The target was a putative Holliday junction resolvase.

Target sequence: MIPPEYAYDILAIDPGTDTLGASLLRLDVRVEDIELLYAGTWHASRRYDPDGDIALGYGNRAARIQEHRRSLTTLLQEYQPQAVACETPFIGRFKQSGMALSELFSAIQTTVIDFDPTVSFLGVDNRSAKRAVGIMTSRVGKDDVRQKVLNLMNITPRNGVVLANLDEHAIDSIAVGYFAAELLFEEWRILDDHRNGKVGTKRR

Starting nanobody, numbered sequentially along its chain: QLQLVESGGGLVQAGGSMRLSCAASGSTYLDTMGWHRQAPGKQRELVAAIFLDLTFYDDSVKGRFTISRDNTKNTVYLQMNSLKVEDTAVYYCARTSNGGGEPDYWGQGTQVTVSS

Predicted complex (target, then binder):
């Protein structure tokens, strides 16, 4: 059991135009351990109505975004996290994909604000998430991220979560959450050192 | 330049309550905001800190003090309950940038005096 004053819950999101990878990480900041309480992938394309009012009036992209907002709201209500960590969009040579992801990122942030404006919202770029799980080069395949996540020693799956069975979207969400966890663990270490009389101890 | 302005200090009897405020001139959302105190003849010590709503307390104040923030006002609060004479000090608001070890901005301080 993690004492309440040391527990910190992060809902981590890997947003895609069709999929929403999500995971729930419960941190113990004292010992830098993580319980993975949920991990999964939500498929907007399987859930929206392409003949419904939103799709017909605003298009399929808007309808998928509304389904992602509903999925996110369900996860927020279920887990009541203290923070949401969401991967920021990458805008490369495929500008239409980047614009769609930017719209989704904004919708996710607005959904969190509407749910509870006191929940912290952290954008995490893809490179930072990869570095947090130990990928130090710019050349990365999706199996590299999976292998790094599977080898993390301070994550304990709970509630029937089996890391080996997760798809790439759920795996990528764990990397996003792990970056946010590392930020919180580092800050706790710094503050704990100050409490114990160590001033100016460097980290990083 | 970030500016930090404390308010709310004063004289209070032991067992009483007081709330300190620290107004920042800009966003401190991704920073660690902290309250430090310095009693006469002692070194300045960290009392409480907040980062992304993760809170930290010195053991001497845990359960009695609560740090919180209001991002709409760029303000950090320290609610002090069950005050003891030992809590008498000048209280300083401080900002530490992400990954820094020491605060890089300080307020001017506010006196808190707890009488028996």
């Amino acid at each position: 059991m993690i004492p309440p004053e040391y527990a910190y819950d992060i809902l981590a999101i890997d947003p895609g135009t069709d999929t929403l990878g999500a995971s729930l990480l419960r941190l113990d900041v004292r010992v830098e351990d993580i319980e993975l309480l949920y991990a999964g992938t939500w498929h907007a394309s399987r859930r929206y109505d392409p003949d419904g009012d939103i799709a017909l009036g605003y298009g399929n992209r808007a309808a998928r975004i509304q389904e992602h907002r509903r999925s996110l709201t369900t996860l927020l209500q279920e887990y009541q996290p203290q923070a949401v960590a969401c991967e920021t969009p990458f805008i490369g040579r495929f500008k239409q994909s980047g614009m769609a992801l930017s719209e989704l990122f904004s919708a996710i942030q607005t959904t969190v604000i509407d749910f509870d404006p006191t929940v912290s919202f952290l954008g995490v770029d893809n490179r930072s998430a990869k570095r947090a799980v130990g990928i130090m080069t710019s050349r990365v395949g999706k199996d590299d991220v999976r292998q790094k996540v599977l080898n993390l020693m301070n994550i304990t799956p709970r509630n029937g979560v089996v890391l080996a069975n997760l798809d790439e979207h759920a795996i990528d969400s764990i990397a996003v959450g792990y970056f946010a966890a590392e930020l919180l663990f580092e800050e706790w270490r710094i503050l704990d050192d100050h409490r114990n009389g160590k001033v100016g101890t460097k980290r990083r | 330049q970030l500016q930090l302005v404390e308010s709310g200090g004063g004289l209070v009897q032991a067992g009483g309550s007081m709330r300190l405020s620290c107004a920042a001139s800009g966003s401190t959302y991704l920073d660690t905001m902290g309250w430090h105190r310095q009693a006469p003849g002692k070194q300045r010590e960290l009392v409480a800190a907040i980062f992304l709503d993760l809170t930290f307390y010195d053991d001497s104040v845990k359960g009695r003090f609560t740090i919180s923030r209001d991002n709409t006002k760029n303000t950090v609060y320290l609610q002090m309950n069950s005050l003891k004479v030992e809590d008498t000090a000048v209280y300083y608001c401080a900002r530490t940038s992400n990954g820094g070890g020491e605060p890089d901005y300080w307020g001017q301080g506010t006196q808190v005096t707890v009488s028996s």

All structures and binding changes described here came from computational predictions, not measurements.

## Candidate 1: Asp53→Lys

In simulations of the complex, the Asp53→Lys variant bound more favorably than the starting design and became the running best. In CDR2, the aspartate had hydrogen-bonded to the target's Ser120. Lysine instead lay against the target's Gln82 and Thr118, with a hydrogen bond to the threonine. The gain could have come from these new contacts or simply from removing the aspartate.

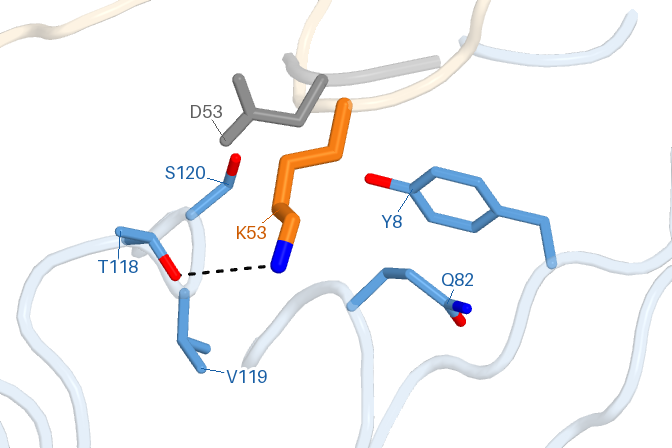
Asp53→Lys, with the old side chain in gray, the new one in orange, and target residues including Gln82, Thr118 and Ser120 in blue. These views use one predicted model apiece and draw its polar contacts as dashes; the text goes by what most predictions agree on, which may be fewer bonds.

## Candidate 2: Gly99→Tyr

The binder bearing Gly99→Tyr underperformed the running best in the predictions and was dropped. This CDR3 glycine had grazed the target's helical Glu187 and Ile190, whereas tyrosine only brushed Arg203 in a target loop. The ring may have cost backbone freedom without finding useful packing.

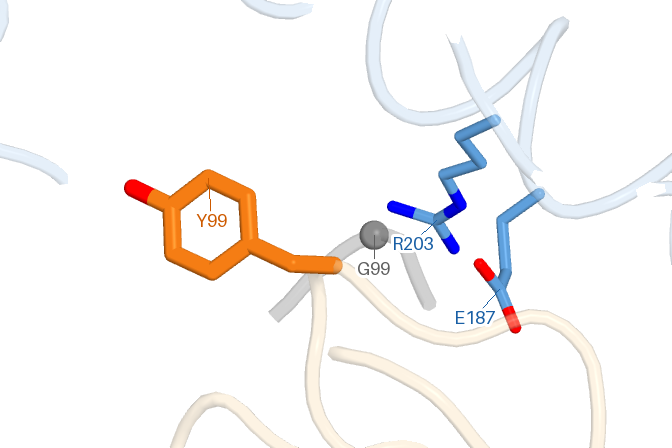
Gly99→Tyr with target residues Glu187 and Arg203.

## Candidate 3: Glu102→Asp

The Glu102→Asp variant seemed, as modelled, to bind about as strongly as the running best, so Glu102 stayed. The CDR3 glutamate had made only glancing contact with the target's His194, Val199 and Gly200. The shorter aspartate kept the charge and still skimmed His194, so there was apparently little to lose.

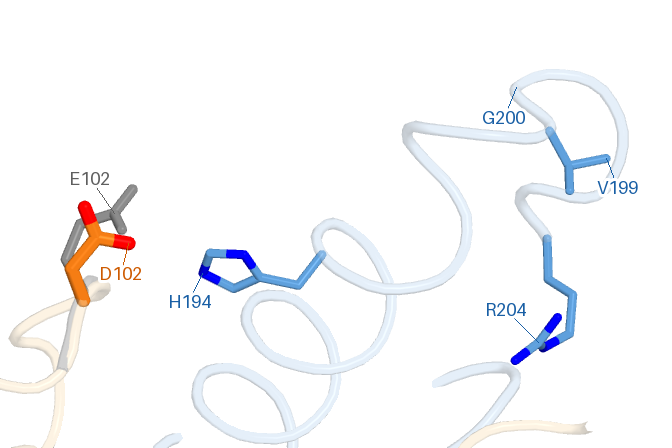
Glu102→Asp with target residues His194, Val199, Gly200 and Arg204.

## Candidate 4: Asp58→Thr

Here Asp58→Thr kept predicted binding steady and was not carried forward. Both side chains at this CDR2 position only just reached the target's Arg195. An acid near an arginine can look important, but this charge evidently contributed little.

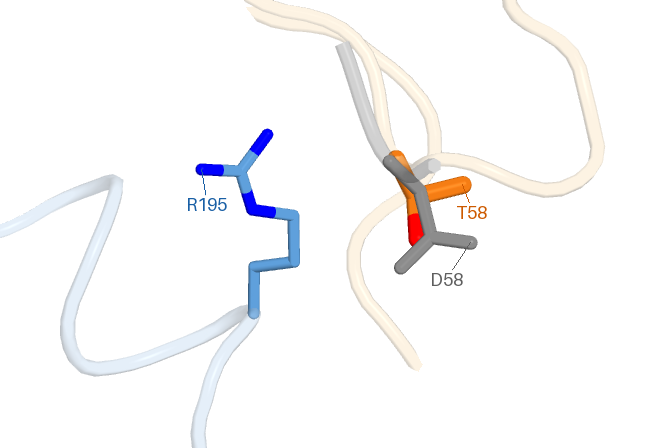
Asp58→Thr beside the target's Arg195.

## Candidate 5: Tyr29→Trp

When the binder carried Tyr29→Trp, its computed affinity fell, and the tyrosine was retained. Tyr29, in CDR1, had rested against Phe121 on a target strand and hydrogen-bonded to its backbone. Tryptophan lost that bond and made only faint contact with the target's Ser120 and Phe121, suggesting that the bulkier ring fitted poorly along the strand.

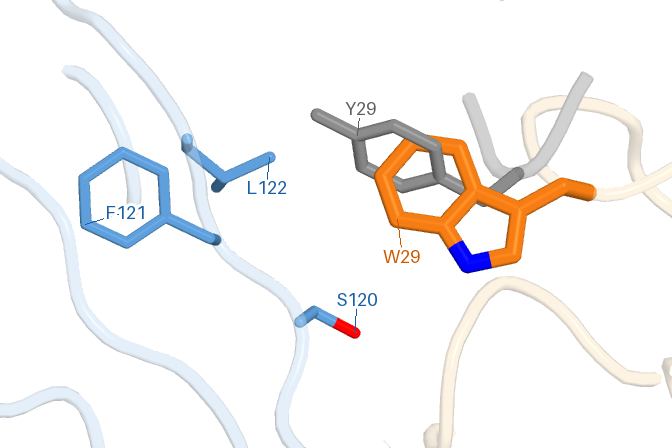
Tyr29→Trp with target residues Ser120, Phe121 and Leu122.

## Candidate 6: Lys53→Gly

The Lys53→Gly mutation boosted predicted affinity, giving a new running best. Glycine gave up the lysine's contacts with the target's Gln82 and Thr118 and merely grazed Tyr8 and Ser120, so the contacts did not explain the gain. Since glycine beat lysine, which had beaten aspartate, CDR2 may have benefited more from a flexible backbone here than from either side chain.

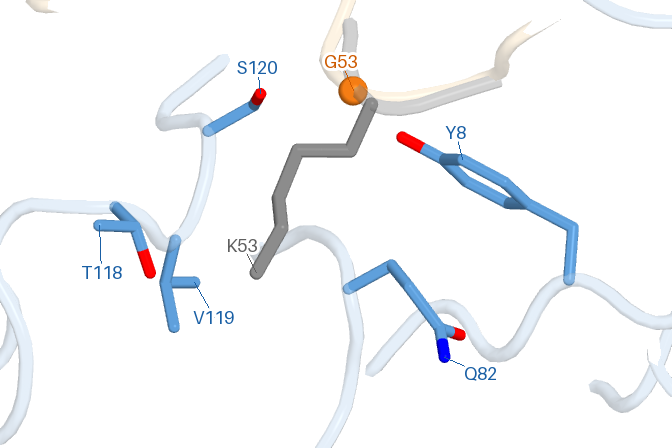
Lys53→Gly with target residues including Tyr8, Gln82, Thr118 and Ser120.

## Candidate 7: Tyr29→Gln

In the simulated complex, the Tyr29→Gln variant bound about as favorably as the running best and was not adopted. With Gly53 now in the binder, Tyr29 sat only loosely against the target's Phe121, Leu122 and Gly123. Glutamine formed a hydrogen bond to the Phe121 backbone, but that brought no clear advantage.

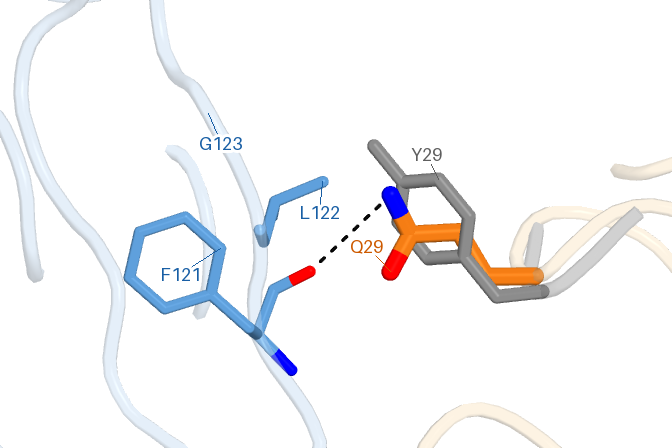
Tyr29→Gln with target residues Phe121, Leu122 and Gly123.

## Candidate 8: Glu102→Phe

The binder bearing Glu102→Phe was predicted to perform like the running best, which stayed unchanged. Phenylalanine, like glutamate, made only marginal contact with the target's His194. With either acid or an aromatic ring serving equally well, this position appeared peripheral.

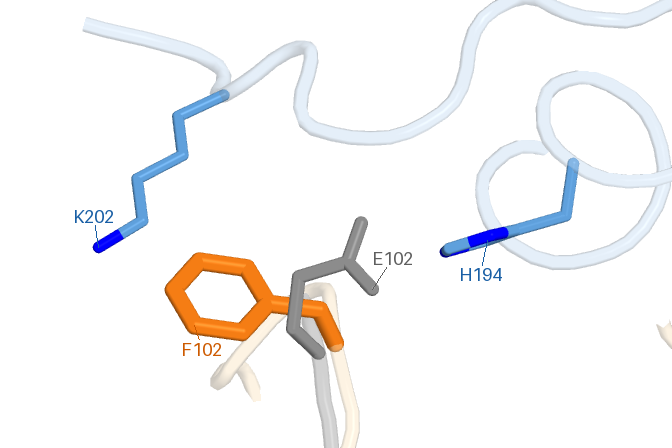
Glu102→Phe with target residues His194 and Lys202.

## Candidate 9: Gly101→Tyr

The Gly101→Tyr variant appeared in the predictions to bind more strongly than the running best, and took its place. The CDR3 glycine had offered just a backbone hydrogen bond to the target's His194. Tyrosine preserved it, packed against the target's Ile190, His194 and Arg203, and hydrogen-bonded to Asp193. A broad ring with a polar tip probably suited this mix of hydrophobic and charged surface.

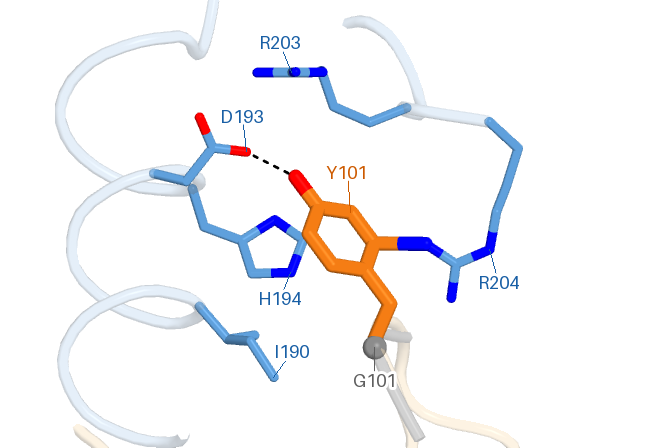
Gly101→Tyr with target residues including Ile190, Asp193, His194 and Arg203.

## Candidate 10: Ala49→Tyr

Here Ala49→Tyr lowered predicted binding sharply and was rejected. The small CDR2 alanine had sat directly against Leu191 on the target's helix. With tyrosine, the binder could not be placed reliably on the target, so there were no new contacts to interpret. A plausible inference is that the ring had no room.

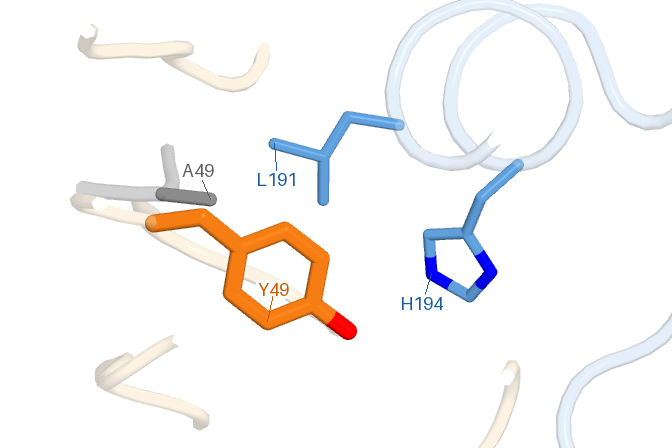
Ala49→Tyr with target residues Leu191 and His194.

## Candidate 11: Phe56→Ser

With Phe56→Ser in the binder, expected affinity fell steeply, so phenylalanine stayed. Its ring, in CDR2, had covered the target's Trp188, Leu191, Asp192 and Arg195, of which serine reached only Leu191.

Elsewhere, the binder's Tyr29, Thr32 and Leu54 lost their packing against the target's Leu122, Glu187 and Val29, respectively. New hydrogen bonds from the binder's Asn98 and the backbone of its Gly99 to Glu187 apparently could not replace a large hydrophobic contact across the helix.

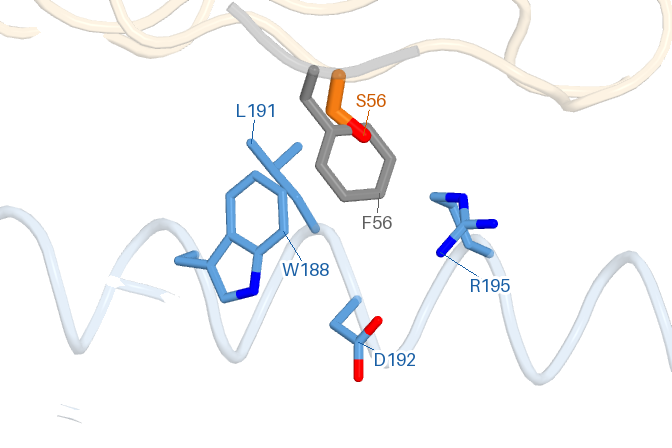
Phe56→Ser with target residues Trp188, Leu191, Asp192 and Arg195.

## Candidate 12: Phe51→Thr

The Phe51→Thr mutation severely compromised modelled affinity and was discarded. This CDR2 ring had pressed against the target's Leu183, Leu184 and Glu187, while threonine kept only Glu187.

The binder's Thr32 moved its packing from the target's Glu187 to Leu191, and its Tyr29 slipped off the target's Leu122. The binder also gained contacts, from Leu52 to the target's Leu184 and through a Gly99 backbone hydrogen bond to Glu187. These adjustments seemingly fell well short of replacing the ring against the leucines.

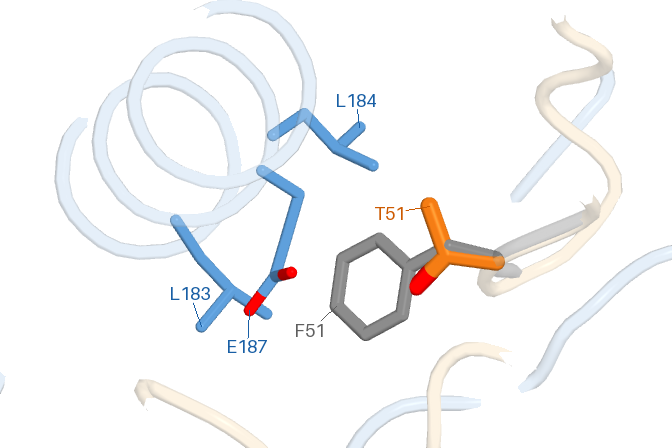
Phe51→Thr with target residues Leu183, Leu184 and Glu187.

## Candidate 13: Thr55→Pro

In simulations, the Thr55→Pro variant bound about as favorably as the running best and was not kept. Threonine and proline alike only brushed the target's Trp188. Even the rigid proline was tolerated at this CDR2 position, perhaps because it carried so little of the interface.

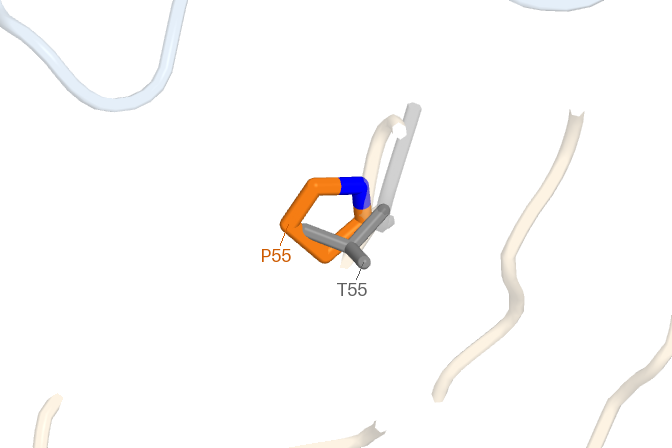
Thr55→Pro, with no target residue near enough to be drawn.

## Candidate 14: Leu30→Met

The binder bearing Leu30→Met performed like the running best in the computation, so leucine remained. In CDR1, methionine turned a light touch on the target's Leu122 into proper packing, but the binder's Tyr29 lost its own packing there. The two changes may have cancelled out.

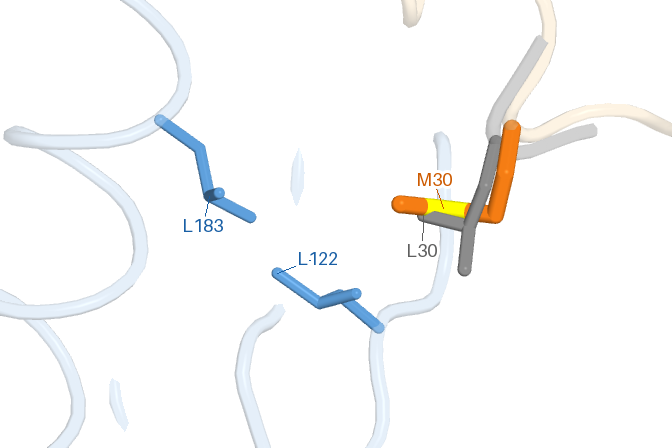
Leu30→Met with target residues Leu122 and Leu183.

## Candidate 15: Gly100→Tyr

As modelled, the Gly100→Tyr variant seemed to bind less strongly than the running best, and it was set aside. The CDR3 glycine had skimmed the target's Ile190, and tyrosine added only a faint contact with Thr201. The binder's framework Leu46 gained packing against the target's His194, but its Tyr101 lost the backbone hydrogen bond to that histidine. The extra bulk may have disturbed the loop.

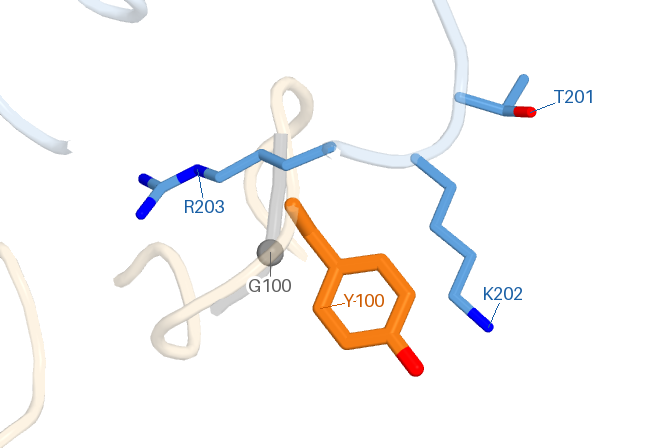
Gly100→Tyr with target residues Thr201, Lys202 and Arg203.

## Candidate 16: Tyr57→Phe

Here Tyr57→Phe left predicted binding steady, and tyrosine was retained. Both residues at this CDR2 position hydrogen-bonded to the target's Arg195 through their backbone, which is probably why the hydroxyl was dispensable.

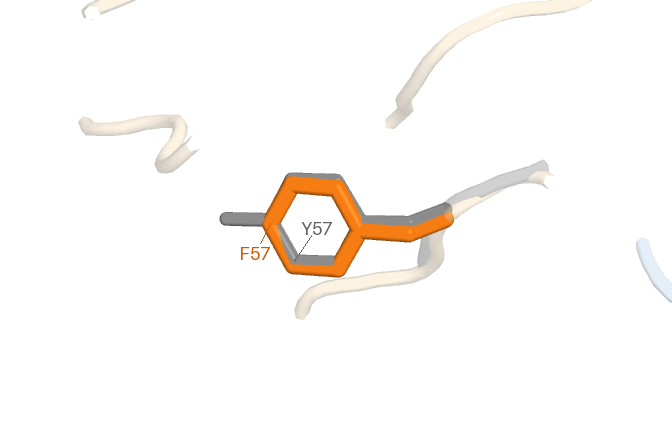
Tyr57→Phe, with no target residue close enough to be shown.

## Candidate 17: Leu52→Tyr

When the binder carried Leu52→Tyr, its predicted affinity dropped far below that of the running best, and the mutation was rejected. The CDR2 leucine had packed against the target's Ser120 and made backbone hydrogen bonds to Tyr8 and Ser120. Tyrosine lost those bonds, instead contacting the target's Ala83, Ser120, Phe121, Leu122 and Leu184 and hydrogen-bonding to the Val84 backbone.

The binder also shifted on the target. Its Asn71 hydrogen-bonded to the target's Pro117 backbone, its Tyr101 reached the target's Val199, and its Tyr29 lost its packing against Leu122. The new contacts likely came at the expense of a better-seated loop.

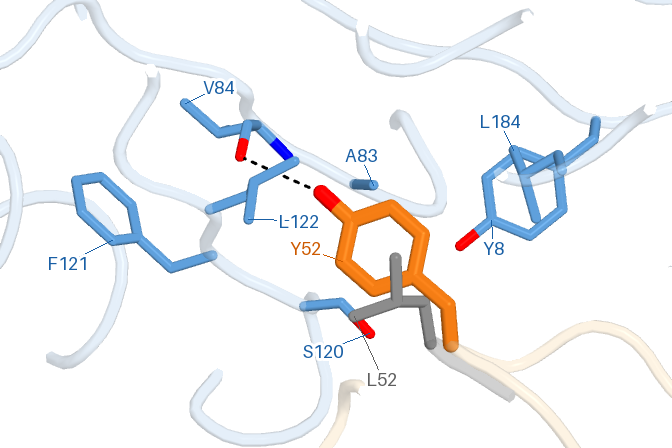
Leu52→Tyr with target residues including Tyr8, Val84, Ser120, Leu122 and Leu184.

## What the predictions favored

The overall best was candidate 9, which differed from the start by Asp53→Gly and Gly101→Tyr. It was predicted to bind far better than the starting nanobody, with a confidently modelled interface.

Final sequence: QLQLVESGGGLVQAGGSMRLSCAASGSTYLDTMGWHRQAPGKQRELVAAIFLGLTFYDDSVKGRFTISRDNTKNTVYLQMNSLKVEDTAVYYCARTSNGGYEPDYWGQGTQVTVSS

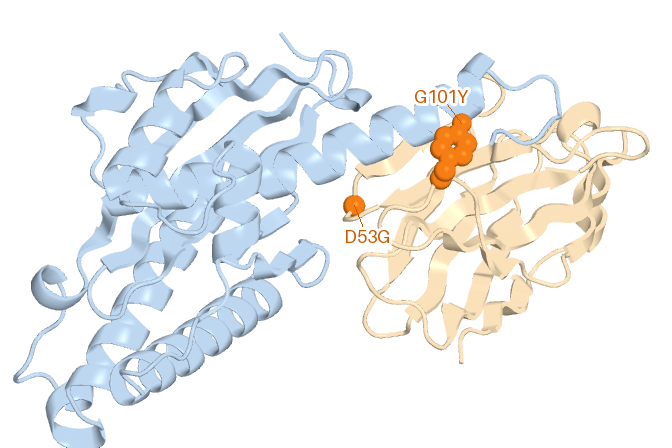
The final complex, with the target in pale blue, the binder in pale orange, and the changed positions 53 and 101 as orange spheres.

The predictions favored a hydrophobic CDR2 laid against the target's helix from Leu183 to Arg195. That meant aromatic rings at binder positions 51 and 56, a small alanine at 49, and glycine in preference to aspartate or lysine at 53. Leucine at 52 kept backbone hydrogen bonds to the target's strands. In CDR3, tyrosine at 101 extended the contact along the helix, while positions 99 and 100 did better as glycine than as tyrosine.

Other binder contacts were present but never tested by mutation. Leu54 nestled among the target's Tyr8, Val29, Leu184 and Trp188, and Thr32 hydrogen-bonded to its Glu187. The framework's Asp59 and Lys62 formed salt bridges with the target's Arg195 and Glu5, respectively.

The mutations tried at binder positions 30, 55, 57, 58 and 102 made little difference, and position 29 tolerated glutamine but fared worse with tryptophan. Above all, the predictions argued against small polar replacements for Phe51 or Phe56, and against a bulky ring at 49 or 52.